The minibinder covered a largely hydrophobic patch on a putative protein tyrosine phosphatase from Pseudoalteromonas phenolica. Helices and loops made up this surface, with an arginine and some glutamates among the nonpolar side chains, and the 75-residue binder met it mainly with β-strands. All structures and effects described here were computed, so they are plausible predictions that no measurement has confirmed.

Target sequence: MITSGLISYLTLSNLKVCHFLVLPLSLRFYRVLFNELAGARIDERCFRRRYFLTLLSLRGCMNILFLCTANIQRSKTAEELFGAADKSNTYRSAGLSKKYVQKAGSTLCTEEMLEWADEIYVFEQMHIERIREYTGDTYLHKIANLAIADNYQYFQRELVLQLLERLPLKHMPPVYPNI

Starting binder sequence: MSKRKVNETLDGVTILEVDKLLPGRYFAKVKEGEKEAAAVFYEKDGGVGILAPSKPLSDEAIKKLNKLILKILNQ

Modelled complex:
Amino acid sequence: MITSGLISYLTLSNLKVCHFLVLPLSLRFYRVLFNELAGARIDERCFRRRYFLTLLSLRGCMNILFLCTANIQRSKTAEELFGAADKSNTYRSAGLSKKYVQKAGSTLCTEEMLEWADEIYVFEQMHIERIREYTGDTYLHKIANLAIADNYQYFQRELVLQLLERLPLKHMPPVYPNI
Amino acid sequence: MSKRKVNETLDGVTILEVDKLLPGRYFAKVKEGEKEAAAVFYEKDGGVGILAPSKPLSDEAIKKLNKLILKILNQ
């Protein structure tokens, strides 16, 4: 199933596990790669997360979650922008405040969404603290802060500009005409 | 490029305005019939593509918008 060439490619191209095929990854292959990396005293939870993220990245099947307070402007714009631009990944968004989510009719963040996500993007440090209040430290390793202030309306030009500057697209639709 | 009123139409699909965001990235006001939306375009290797519309647009509208934006950027 797994050749020496495939193992060499995985070792060279990324964190040594990024190219495990469409086949379900066996515990044996996981342990071989983890044991080769264990000399660096890598935390197994960190290695396991990176192992699965590398596999998902090769398939273009990352689960990305954007979180802000109300899920009206920043996180909703990010979901639409990146969800449309990159069909290889799955993008979702949600709000962290039950009060404002209910007023807006938007989507409330659940722990299931935090677990579903491979990467979580928030917009302010207070969003990280809100997640810590909900679920402690369990999901914090997935979170990055885009540092975009609550100053913009949905799909406002300046919000779109900041999103594109802070979060480069990894996958792009084909150009027209196809060159 | 500064903000530019364009009003280019192809079979019921219109680009109203184009505004440069970044090198090779454009913010446009567009129209499919009566539906107005914003759309983000990118430019690469002499071609263009829609990164994202603010609202869902039909596949046919996306194709027409790609043709229109390429025409506008080559003017």

Each design was a mutant of the current lead, the best binder so far, and was compared with it. The starting sequence served as the first lead.

The first mutation, S54Y in a binder loop, was predicted to weaken binding greatly. The serine had made a backbone hydrogen bond to target Y154 and rested against target F155. With tyrosine, the model could not place the binder reliably, perhaps because the ring needed more room than this close approach allowed.

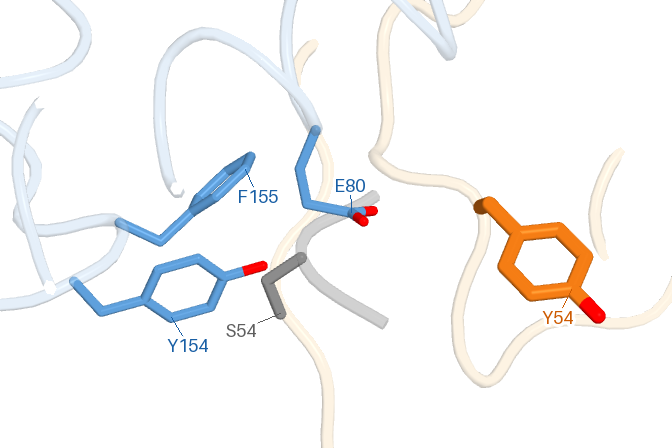
S54Y laid onto the earlier pose near target E80, Y154 and F155, with the old side chain gray, the new one orange and target residues blue. Only one of the repeated predictions is pictured each time, with dashes for its possible hydrogen bonds; the text goes by what most predictions agree on, which may be fewer bonds.

V48M, in strand 6, was disfavored by the calculation. Neither valine nor the longer methionine touched the target consistently, so the contacts did not explain the loss.

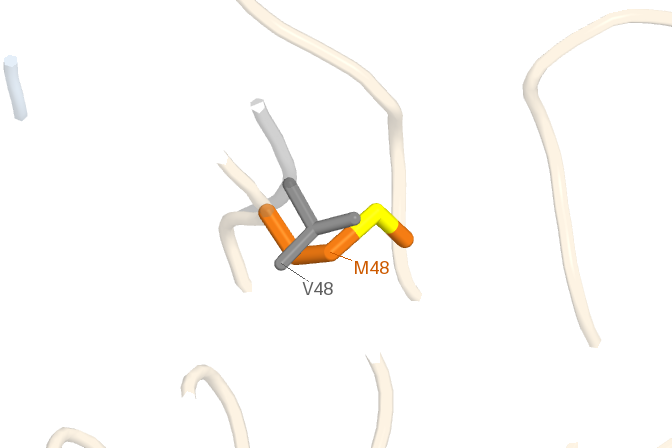
V48M, with the old binder laid onto the new pose.

With L21Y in strand 3, the design was far less likely to bind, by the model. Leucine had lain against target R157 and L161, whereas the mutant had no dependable binding position. A rigid ring with a polar tip probably fitted poorly where a compact aliphatic group had sat.

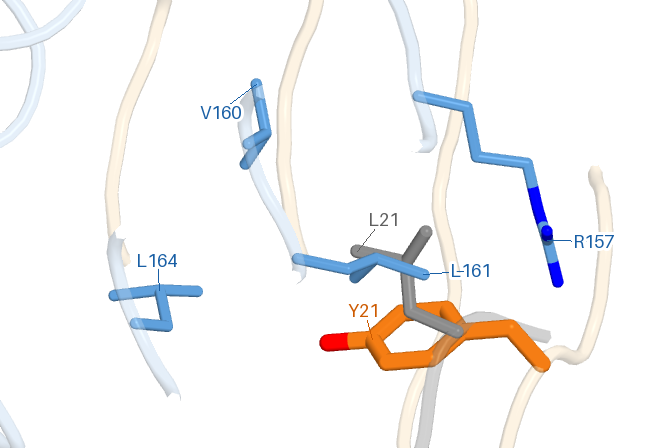
L21Y beside target R157, V160, L161 and L164.

D19Y, on the same strand, was predicted to diminish binding sharply. The aspartate had contacted target R157 and formed a salt bridge with it. Neutral tyrosine could not supply that charge pairing, which may be why no convincing complex emerged.

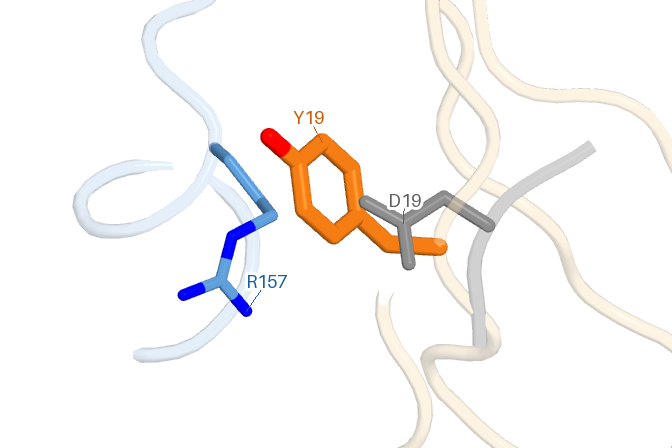
D19Y with target R157.

The design carrying F27V, in strand 4, was predicted to bind much worse. The phenylalanine ring had spanned target F155, R157 and V160, and without it the binder's placement became uncertain. Valine was also hydrophobic, but presumably too short to cover the same surface.

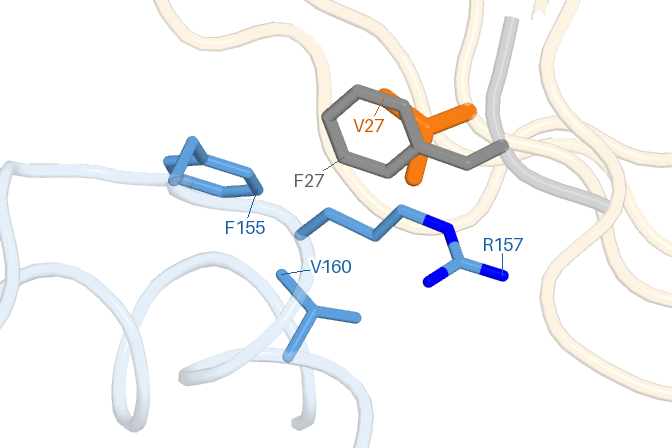
F27V near target F155, R157 and V160.

The calculation strongly disfavored Y42M, in strand 5. Tyrosine had packed against target M172, but methionine found no lasting partner. Target F155 also lost its contacts with binder F27 and A38 while gaining one with A52. The tyrosine ring may therefore have helped to seat the wider interface.

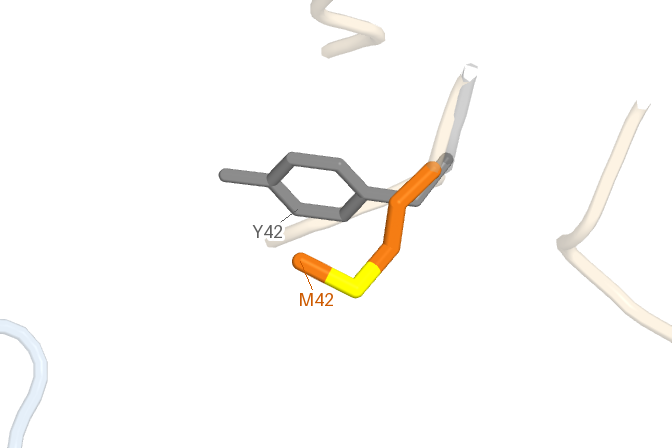
Y42M, with the old binder superimposed on the new pose.

Back in strand 4, F27Q was predicted to weaken binding severely. The ring's contacts with target F155, R157 and V160 gave way to a complex that the model could not define. Glutamine reached farther than valine but was polar and flexible, and together the two results suggested a need for a broad aromatic face.

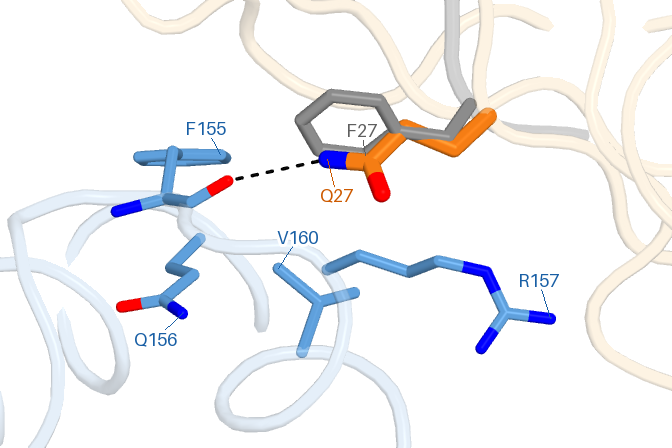
F27Q near target F155, Q156, R157 and V160.

At the same position, F27Y was predicted to strengthen binding. Where phenylalanine had packed against target F155, R157 and V160, tyrosine lay against Q156 and R157 and hydrogen-bonded to the backbone of F155 and R157. The likely advantage was that it kept the ring while adding a hydroxyl able to both donate and accept hydrogen bonds. This design replaced the starting sequence as the current lead.

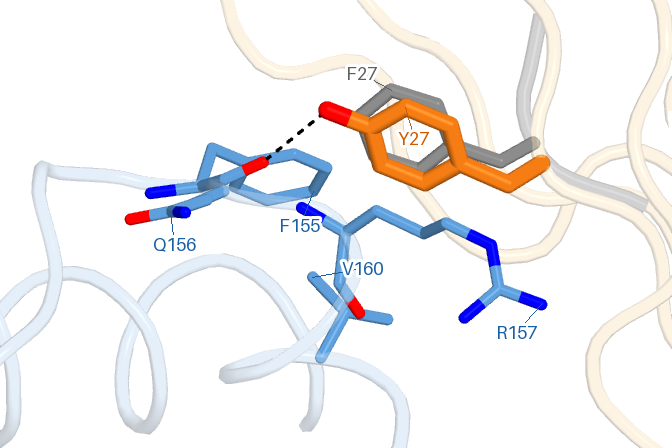
F27Y near target F155, Q156, R157 and V160.

Adding L22R in strand 3 made the binder much less likely to bind, by the model. In the current lead, this leucine touched target L161, L164 and E165. Arginine could in principle have paired with the glutamate, but no reliable arrangement was found. Placing a charge beside two target leucines probably cost more than such a pairing could repay.

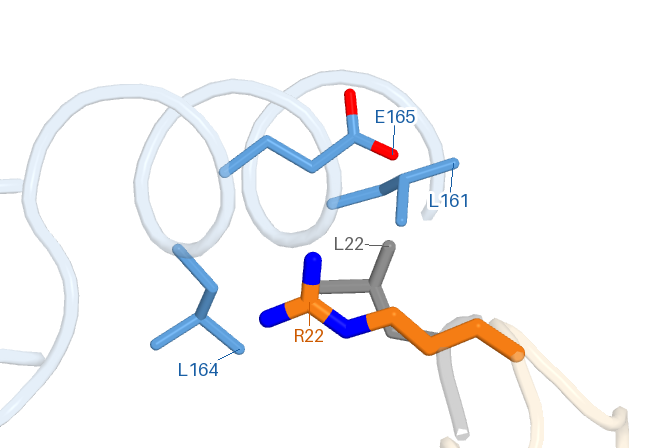
L22R beside target L161, L164 and E165.

The loop mutation S54F was heavily disfavored by the calculation. Serine's backbone hydrogen bond to target Y154 and its contact with F155 disappeared, and phenylalanine only grazed target E80. Binder V40 also parted from target F155, while binder L51 lost a backbone hydrogen bond with target A85 and a contact with L169, both present in the current lead. Since tyrosine had also fared badly here, ring bulk seemed the common problem.

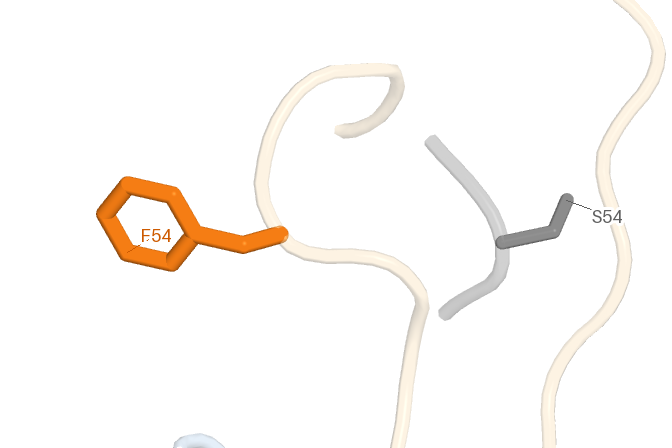
S54F, with the old binder laid onto the new pose.

P53S, next door in strand 6, was predicted to boost binding. Proline and serine alike only brushed target E80 and F155, and binder S54 lost its hydrogen bond to target Y154, so the contacts did not account for the gain. One possibility was that removing proline's constraint on the backbone relaxed the strand. F27Y+P53S became the current lead.

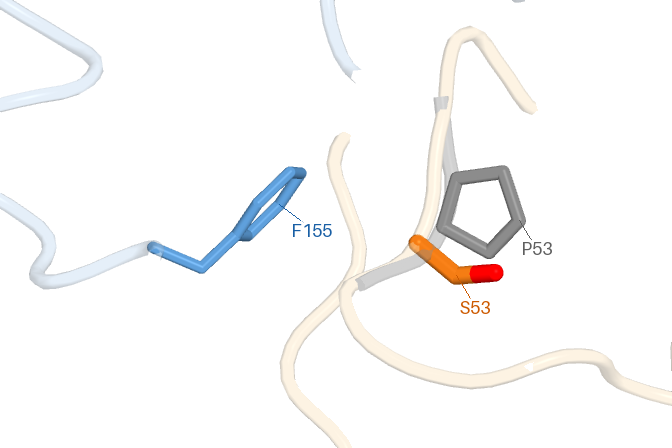
P53S with target F155.

With A52I, also in strand 6, the design was predicted to bind far worse. Alanine had sat against target L81, whereas isoleucine met target E80, A84 and F155. The binder shifted, and its L51 lost the backbone hydrogen bond with target A85. The branched side chain appeared to push the strand out of place, showing that touching more residues need not mean a better fit.

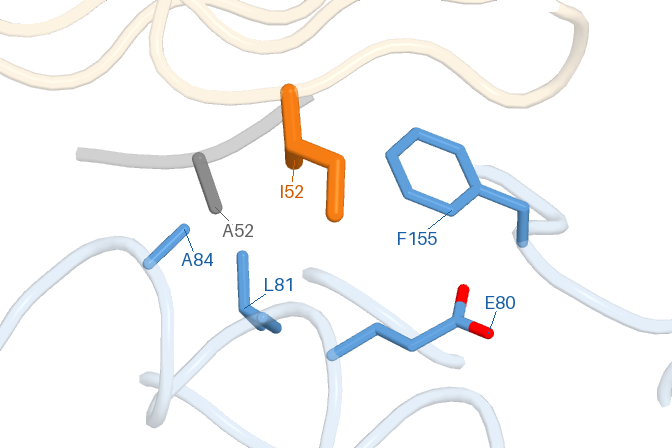
A52I among target E80, L81, A84 and F155.

D45W, in a binder loop, was predicted to diminish binding. Aspartate had made no persistent contact, and tryptophan only skimmed target Y176 and P177. The backbone hydrogen bond between binder L51 and target A85 was again lost, and the glancing contacts probably offered too little in return.

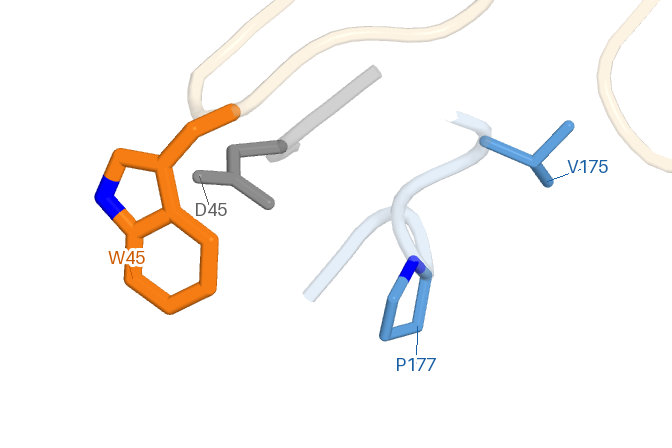
D45W near target V175 and P177.

L16Y, in strand 3, left predicted binding essentially unchanged. Neither side chain engaged the target steadily, consistent with a position outside the interface. The mutation was not carried forward.

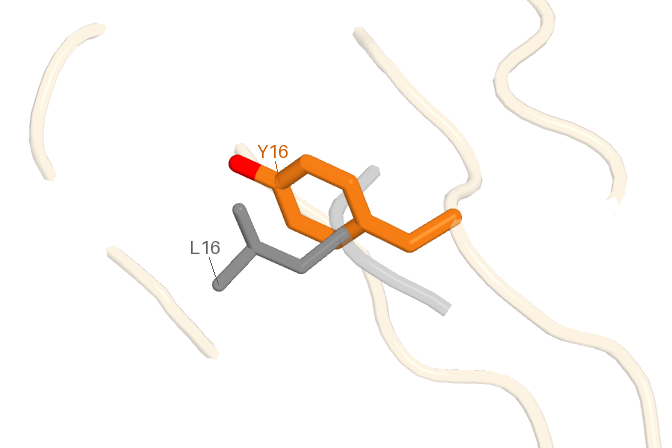
A close view of L16Y on the binder.

The calculation was about equally favorable to the current lead and its L22M mutant. Leucine in this strand 3 position now touched target L161 and L164, while methionine touched only L164. Set beside the arginine result, this suggested that nonpolar character mattered more here than exact shape. The current lead was retained.

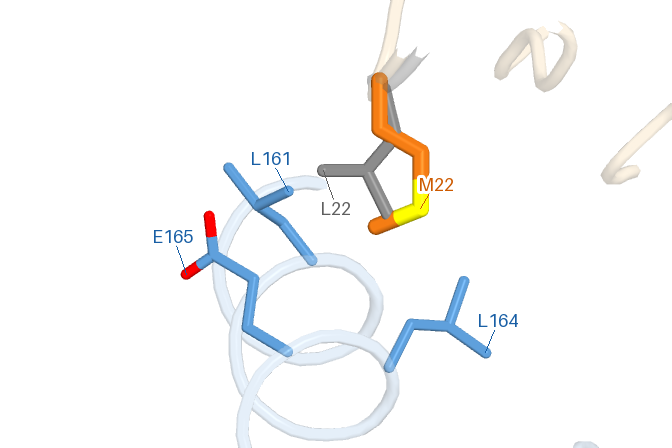
L22M beside target L161, L164 and E165.

The best design overall was F27Y+P53S. It was predicted to bind far better than the starting binder, and its interface was modelled with confidence.

Final binder sequence: MSKRKVNETLDGVTILEVDKLLPGRYYAKVKEGEKEAAAVFYEKDGGVGILASSKPLSDEAIKKLNKLILKILNQ

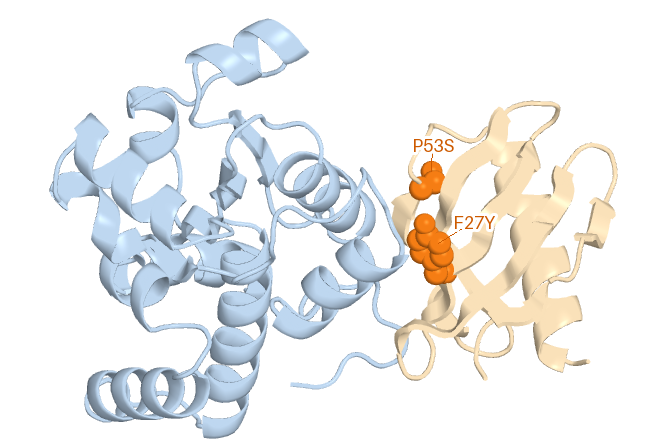
The final complex, with the target pale blue, the binder pale orange and the side chains of F27Y+P53S as orange spheres.

For this target, the predictions favored a binder that surrounded target R157. Binder D19 supplied the opposite charge, K20 a backbone hydrogen bond and L21 aliphatic packing, while Y27 combined an aromatic face with hydrogen bonds to the target backbone. Nonpolar contacts extended the interface: leucine or methionine at binder position 22 against target L164, binder A38 and V40 against target F155, and the ring of binder Y42 against target M172, P173 and V175.

Along strand 6 and the following loop, the predictions favored a close fit. Binder L51 hydrogen-bonded backbone to backbone with target A85 and packed against target L169 and M172, followed in the binder by the small residues A52, S53 and S54. The changes to avoid, by the model, were added bulk at binder positions 21, 52 and 54, a positive charge at 22, and loss of the acid at 19 or the rings at 27 and 42. Tryptophan at 45 and methionine at 48 were also disfavored, although neither position carried the interface.